# Edits to a minibinder against a bacterial uS5 acetyltransferase

The binder covered a surface of strands and loops on the bacterial [ribosomal protein uS5]-alanine N-acetyltransferase, where nonpolar side chains lay among polar and charged ones.

Target sequence: MTFPTAGIRTARLLLLPAQPSHACALQAYLRENRDYLQAWEPSRDEAFFELDTITERLETMADKTASGEALHLLLFSQDKIVGACNFSNVVRGAFQACHLGYALAESAQGQGLMHEALKAAIAHVFDEMQLHRIMANYRPENERSARLLARLGFEREGEARAYLKINGVWADHVLTALINPKDS

Starting binder, 70 residues: MRRLTEEEFQEIMQEFHDAYQEAKEKHGEEKAAPFLWLIFAFAEFVREGDEEQAEQFLEALENFRDILRR

Modelled complex:
Amino acid sequence: MTFPTAGIRTARLLLLPAQPSHACALQAYLRENRDYLQAWEPSRDEAFFELDTITERLETMADKTASGEALHLLLFSQDKIVGACNFSNVVRGAFQACHLGYALAESAQGQGLMHEALKAAIAHVFDEMQLHRIMANYRPENERSARLLARLGFEREGEARAYLKINGVWADHVLTALINPKDS
Amino acid sequence: MRRLTEEEFQEIMQEFHDAYQEAKEKHGEEKAAPFLWLIFAFAEFVREGDEEQAEQFLEALENFRDILRR
């Protein structure tokens, strides 16, 4: 299934599939929010913020979105990127599931923008991509994510305590999922 | 581990799907959920071509499945 090239408009946002032409806007977003996001994301070297590296990442995101392996969305408010919603690791067959990650600019917090974005994006994932399950995890100390996911209807399925090594780091995670209402 | 064909990958994923459902029925969702998480981590490493991590996660999955079946 292909996401609309013109994107999905919500009350305050335009959700666009990530593409290389977004590189400058994404660079600005990443630089502005580097210190804020550092608390919740892996450390990034300086190359991560370079335009060539960002362009290559956007090319990969666009390719995976086109193939249906992912849906990588950038959240625009009046031509500025204020966040991202990433539905990744799409597995078909018996699972019909994907993983959800998201991030929002510090200045955009507290206004319900991520809830607004995810409500529209999740509807597309269930209705147009016809997935059964969206999986999301968060570190236990991330109270903002816990509240957001609960408000969207995600339910806790369990907890993984430092027994899973991802990218060389052992970390505790709360495991949640949202099941497509048409399948319940 | 050697590179998997799409057919081999789907067969492995089906086997772990079935094991997850069995574990969920026997032990409940709370105990089975970490196994599901590990299945998807394996799938991600296969998709990214990370053969070493995919092998490590496959071994972890097989061990976890055996524990859940006891």
């Amino acid at each position: 299934m292909t996401f609309p090239t013109a994107g999905i408009r919500t009350a305050r946002l335009l959700l666009l599939p990530a593409q290389p032409s977004h590189a400058c806007a994404l660079q600005a977003y990443l630089r502005e929010n580097r210190d804020y996001l550092q608390a919740w994301e892996p450390s990034r070297d300086e190359a991560f913020f370079e335009l060539d590296t960002i362009t290559e990442r956007l090319e990969t995101m666009a390719d995976k979105t086109a193939s249906g392996e992912a849906l990588h969305l950038l959240l625009f408010s009046q031509d500025k990127i204020v966040g991202a919603c990433n539905f990744s690791n799409v597995v078909r067959g018996a699972f019909q599931a994907c993983h959800l990650g998201y991030a929002l600019a510090e200045s955009a917090q507290g206004q319900g923008l991520m809830h607004e974005a995810l409500k529209a994006a999740i509807a597309h994932v269930f209705d147009e991509m016809q997935l059964h399950r969206i999986m999301a995890n968060y570190r236990p100390e991330n109270e903002r994510s816990a509240r957001l996911l609960a408000r969207l209807g995600f339910e806790r399925e369990g907890e993984a305590r430092a027994y899973l090594k991802i990218n060389g780091v052992w970390a505790d995670h709360v495991l949640t999922a949202l099941i497509n209402p048409k399948d319940s | 581990m050697r590179r998997l064909t799409e057919e081999e990958f789907q067969e492995i994923m089906q086997e772990f799907h079935d094991a997850y459902q069995e574990a969920k029925e026997k032990h409940g969702e709370e105990k089975a959920a970490p196994f599901l998480w590990l299945i998807f981590a394996f799938a991600e490493f296969v998709r990214e071509g990370d053969e070493e991590q995919a092998e490590q996660f496959l071994e972890a999955l097989e061990n976890f499945r055996d524990i859940l079946r006891r």

Every structure and binding outcome described here was computed, and none was measured.

Helix 2 of the binder supplied most of the interface, lying across target residues V91, F95, H99, M135 and L175. Helix 1 met the target loop at A94 and F95, and helix 3 reached target Y163 and L164. Each design was made from the current lead, initially the starting binder, and compared with it.

## R47V and F64W

Binder R47, in helix 2, had hydrogen-bonded to the backbone of target V90, while F64, in helix 3, had rested against target Y163. Once R47V and F64W were made, the predicted interaction was severely undermined. The binder could no longer be placed reliably, and the edits were dropped. Valine cannot supply arginine's hydrogen bond and tryptophan may have crowded its site, but their effects were not separated.

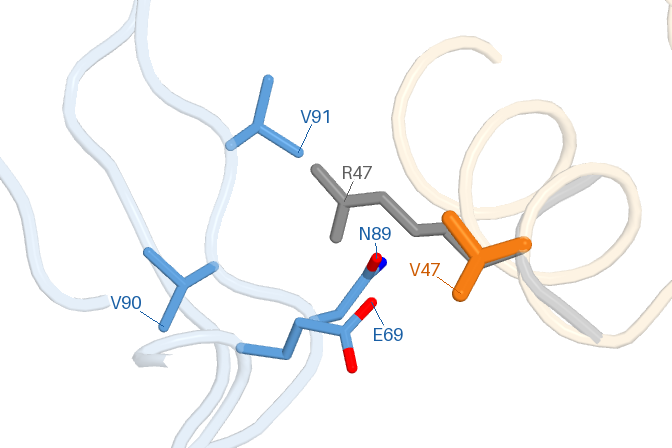
R47V is laid onto the earlier pose near target E69, N89, V90 and V91, with the old side chain gray, the new one orange and target residues blue. Here and below, any dashes link polar atoms that lie close in one sampled model; the text follows the consensus of the predictions, so the two can differ.

## M13A and F40D

Binder M13, in helix 1, had touched target F95. In helix 2, F40 had contacted target V91, F95, A97 and M135 and made a backbone hydrogen bond to N89. According to the prediction, the M13A/F40D variant bound far worse than the current lead. It gave no dependable bound arrangement and was discarded. Shortening one nonpolar side chain and charging another probably left this hydrophobic patch poorly covered.

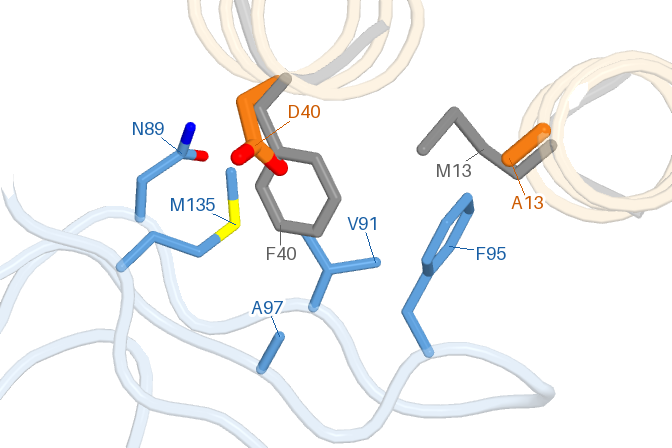
M13A and F40D are laid onto the earlier pose beside target N89, V91, F95, A97 and M135.

## E29I and A33T

Binder E29 and A33, early in helix 2, had both touched target E157, with E29 bringing two negative charges together. E29I with A33T was predicted to be favorable for binding, and this design became the current lead.

Both new residues still touched target E157. T33 also hydrogen-bonded to its backbone and reached target L175, although binder L38 lost contact with target L164. Relief of charge repulsion and a hydroxyl suited to the strand's backbone could each have helped.

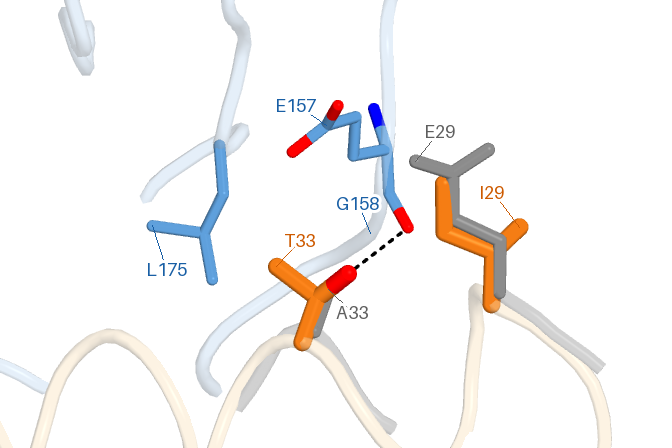
E29I and A33T are shown with target E157, G158 and L175.

## F40M and A41D

In the current lead, binder F40 lay against target V91, F95, A97, H99 and M135, while neighboring A41 had no consistent partner. The computed effect of F40M and A41D on binding was an improvement, and both were carried forward.

M40 kept the backbone hydrogen bond to target N89 and exchanged F95 for C98, while D41 only grazed target N89 and H99. Binder L36 gained contact with target R133, and binder R47 formed a salt bridge with target E69. Flexible methionine may have settled more closely onto the strands, but neither edit was tested alone.

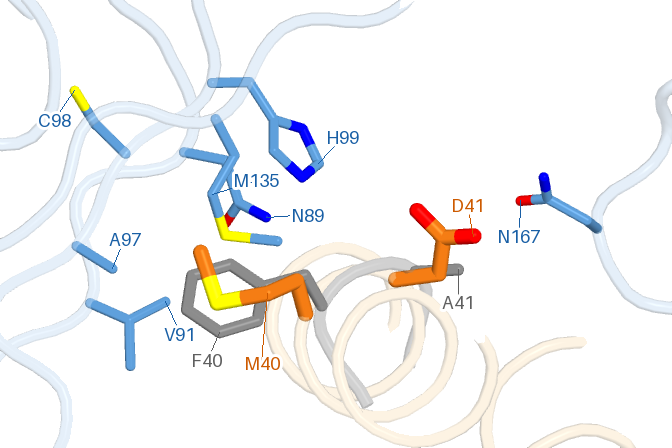
F40M and A41D are shown with target N89, V91, A97, C98, H99 and M135.

## Q14L, W37L and A60K

Binder W37, in helix 2, had spanned target H99, M135, A136, N137 and L175. Q14, in helix 1, had brushed target A94, and A60, in helix 3, had no stable contact. With Q14L, W37L and A60K in place, the modelled interaction was weakened, so the current lead stood.

L37 reached only target Y163 and L175, while contacts at the other edited positions were unchanged. The loss of the broad indole ring was the likeliest cause, though it was not isolated.

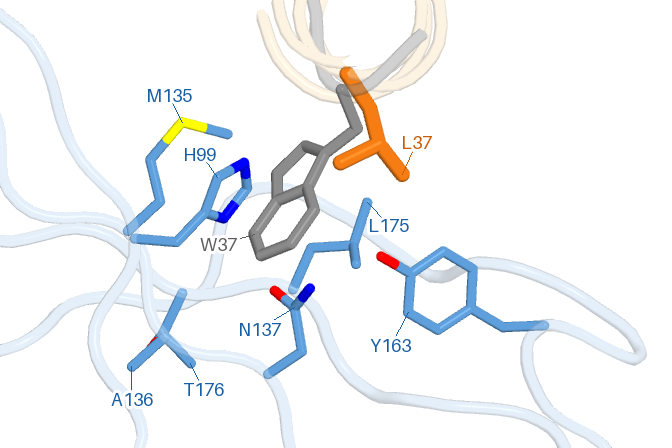
W37L is shown with target H99, M135, A136, N137, Y163 and L175.

## I29M and D41S

Binder I29 had rested on target E157, and D41 had lightly touched target N89 and H99. The I29M/D41S variant was predicted to bind far worse than the current lead and was set aside.

M29 still met target E157, and S41 grazed target Y163. Binder M40 lost target C98, and binder K24 no longer lay near the similarly charged target R133. These modest shifts did not explain so large a decline.

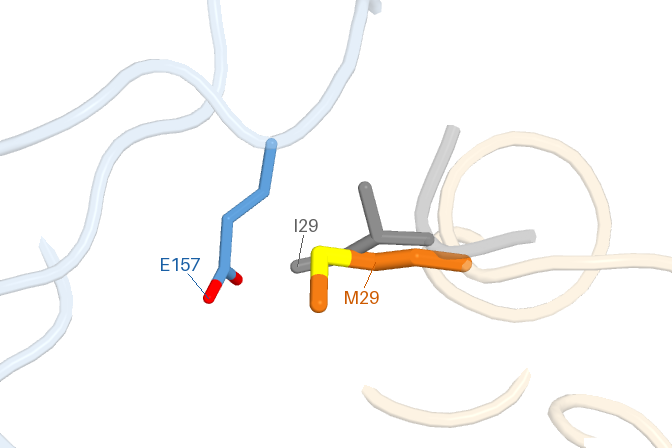
I29M is shown beside target E157.

## H17Y, H27R and F57K

Binder H17, in helix 1, had contacted target A94 and F95 and hydrogen-bonded to the A94 backbone. H27, in the same helix, had no regular partner, and F57, in helix 3, had touched target I166. Together, H17Y, H27R and F57K were favorable for predicted binding, and this design became the current lead.

Y17 stayed against target A94 and F95 without the hydrogen bond, while R27 and K57 made no lasting contact. The larger ring may have covered the loop better, but the contacts gave no clear explanation.

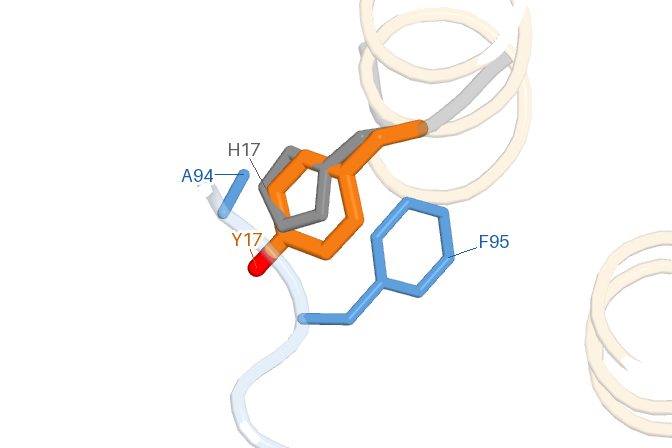
H17Y is shown with target A94 and F95.

## Q14G, Y17E and Y20F

In binder helix 1, Y17 had covered target A94 and F95, while Q14 and Y20 had skimmed target A94 and R133, respectively. Judged against the current lead, the effect of Q14G, Y17E and Y20F was a large reduction in predicted binding, and none was kept.

G14 lost its light contact, whereas E17 and F20 retained the same neighbors. A carboxylate probably suited the nonpolar loop poorly, and glycine may have destabilized the helix.

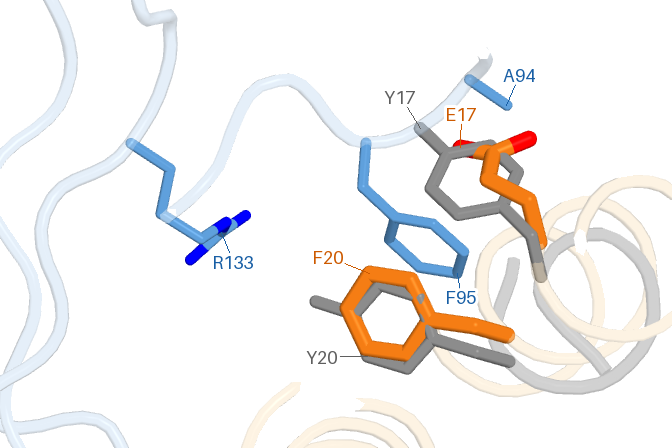
Y17E and Y20F are shown with target A94, F95 and R133.

## W37Y and R47K

Binder W37 had contacted target H99, M135, A136, N137 and L175, and R47 had hydrogen-bonded to the backbone of target V90. Once W37Y and R47K were made, the predicted interaction was undermined, and the current lead was retained.

Y37 no longer reached target A136 or N137. K47 preserved the backbone bond and added a hydrogen bond to target N89, which made the smaller ring at position 37 the more plausible cause.

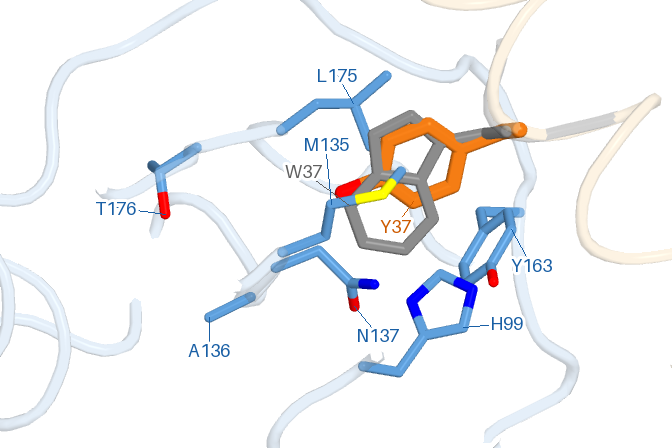
W37Y is shown with target H99, M135, A136, N137 and L175.

## W37Y, I39Y and M40F

Along binder helix 2, W37 had covered the target strands around M135, I39 had touched target F95, and M40 had met target V91, A97, H99 and M135. In the prediction, the W37Y/I39Y/M40F variant bound much worse than the current lead, and it was dropped.

Y37 retained only target M135 and L175. Y39 stayed on target F95, which F40 now also touched, and binder M13 gained target G93. Phenylalanine had occupied position 40 in earlier leads, so the large loss may have reflected reduced coverage at 37 combined with crowding of the new rings.

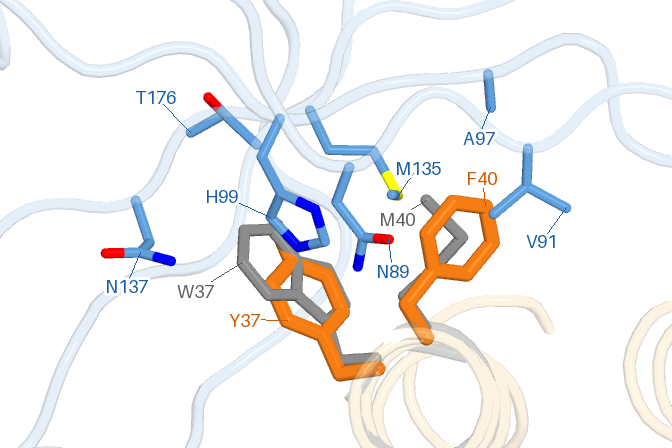
M40F and W37Y are shown with target N89, V91, A97, H99, M135 and N137.

## Y17H and W37Y

Binder Y17 had lain against target A94 and F95, and W37 against target H99, M135, A136, N137 and L175. Y17H with W37Y was computed to be unfavorable for binding, leaving the current lead unchanged.

H17 recovered its hydrogen bond to the target A94 backbone, and binder A43 gained target V91, but Y37 again missed target A136 and N137. That recurring loss suggested that tyrosine was too small for the site, although the reversion at 17 may also have contributed.

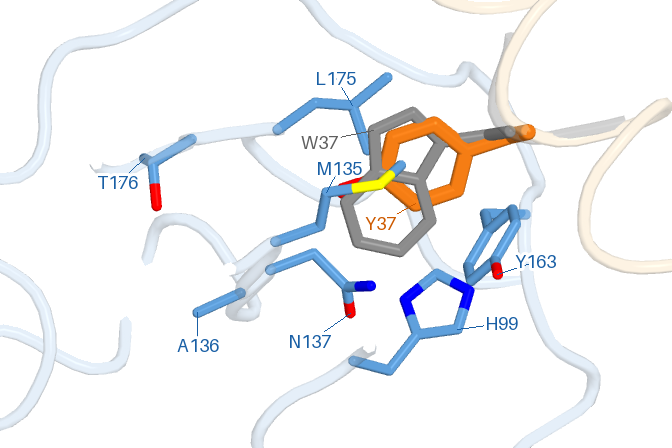
W37Y appears among target H99, M135, A136, N137, Y163 and L175.

## T33V and K57F

Binder T33 had touched target E157 and L175 and hydrogen-bonded to the E157 backbone, while K57 had no persistent contact. The predicted effect of T33V and K57F was a reduction in binding, and neither was adopted.

V33 touched target E157 but lost both the bond and L175. F57 found no stable partner, and binder K24 no longer lay close to target R133. Because valine resembles threonine in shape but lacks its hydroxyl, the result pointed to a useful hydrogen bond, without excluding an effect of K57F.

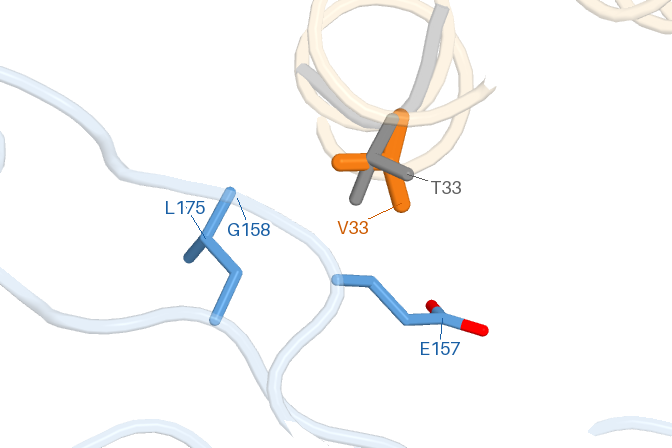
T33V is shown with target E157, G158 and L175.

## M40H, E44Q and R47A

In binder helix 2, M40 had contacted target V91, A97, H99 and M135, E44 had touched target N89, and R47 had bonded to the target V90 backbone. After M40H, E44Q and R47A were introduced, the modelled interaction was greatly weakened, and the design was discarded.

H40 gained target F95 but lost A97 and H99. Q44 remained on target N89, and A47 had no consistent contact. A more polar ring on the hydrophobic patch and the missing arginine hydrogen bond were both plausible causes.

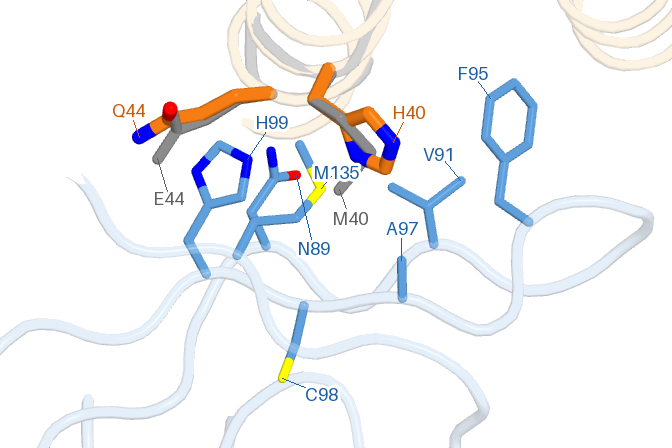
M40H and E44Q are shown with target N89, V91, F95, A97, H99 and M135.

## E30W, I39W and M40I

Binder E30, early in helix 2, had formed a salt bridge with target R156. I39 had touched target F95, and M40 the target patch around A97. The E30W/I39W/M40I variant was predicted to bind far worse than the current lead and was not kept.

No reliable complex emerged, so new contacts could not be assigned. Loss of the salt bridge, added bulk at 39 or a branched side chain at 40 could each have unseated the helix.

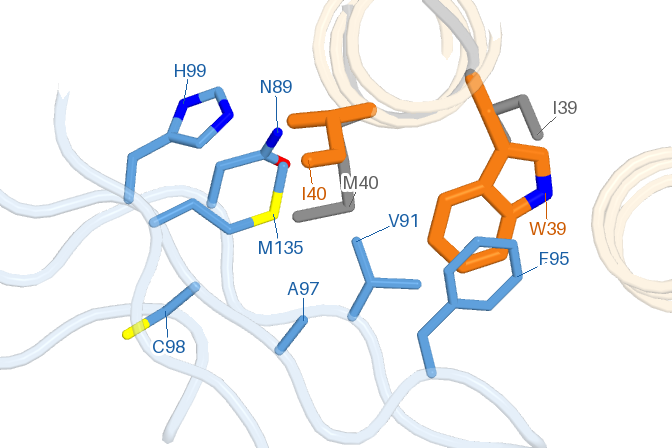
M40I and I39W are laid onto the earlier pose near target V91, F95, A97, H99 and M135.

## T33H and W37V

Binder T33 had bonded to the target E157 backbone and shared target L175 with W37, which extended across the strands to target H99. T33H with W37V was strongly unfavorable for predicted binding, and the current lead stood.

The binder's placement became uncertain. Replacing the small hydroxyl side chain with a ring while removing the indole probably disrupted adjacent turns of the binding helix.

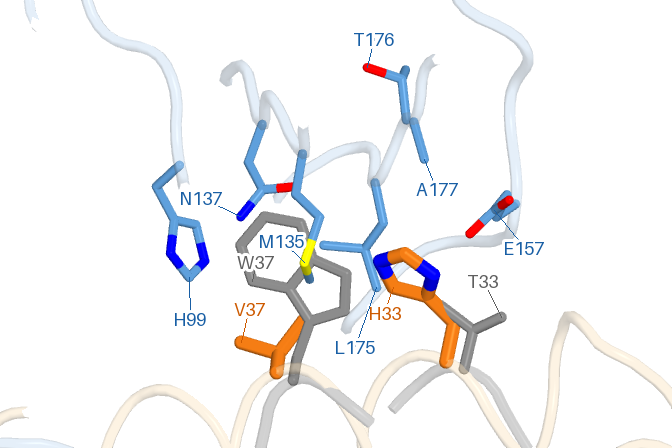
T33H and W37V are shown with target H99, M135, N137, E157 and L175.

## The final lead and the target's preferences

The best design overall was the one produced by H17Y, H27R and F57K, which also carried E29I, A33T, F40M and A41D. It was predicted to bind far better than the starting binder, with a confidently modelled interface.

Final sequence: MRRLTEEEFQEIMQEFYDAYQEAKEKRGIEKATPFLWLIMDFAEFVREGDEEQAEQKLEALENFRDILRR

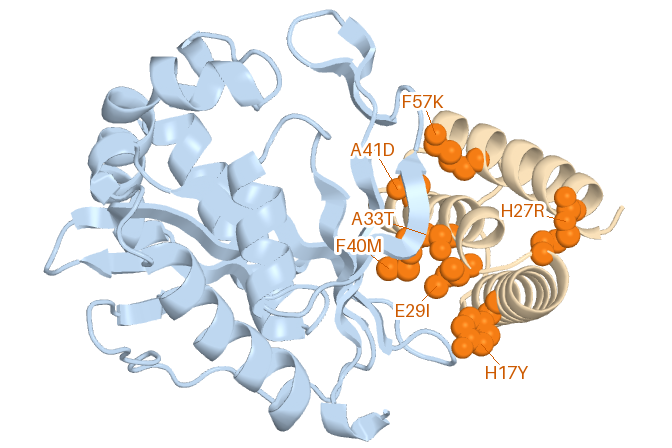
The final complex is shown with the target pale blue, the binder pale orange and side chains that differ from the start as orange spheres.

Because edits always came in groups, preferences at single positions remain inferences. The predictions favored an interface carried by binder helix 2, with broad tryptophan at 37 across the target strands and flexible, nonpolar methionine at 40, accompanied by aspartate at 41. Binder M13, Y17, L36 and I39 supplied nonpolar surface around target F95.

At the edges, the favored designs had uncharged isoleucine at 29 beside target E157, a threonine hydroxyl at 33 for that residue's backbone, and a long hydrogen-bond donor at 47 for target V90. They also kept glutamates at 30 and 48 opposite target R156 and K64, although position 48 was never varied.

The predictions disfavored combinations that shrank binder W37, put acidic residues at 17 or 40, placed histidine or isoleucine at 40, enlarged I39 to an aromatic residue, or put short nonpolar side chains in place of T33 or R47.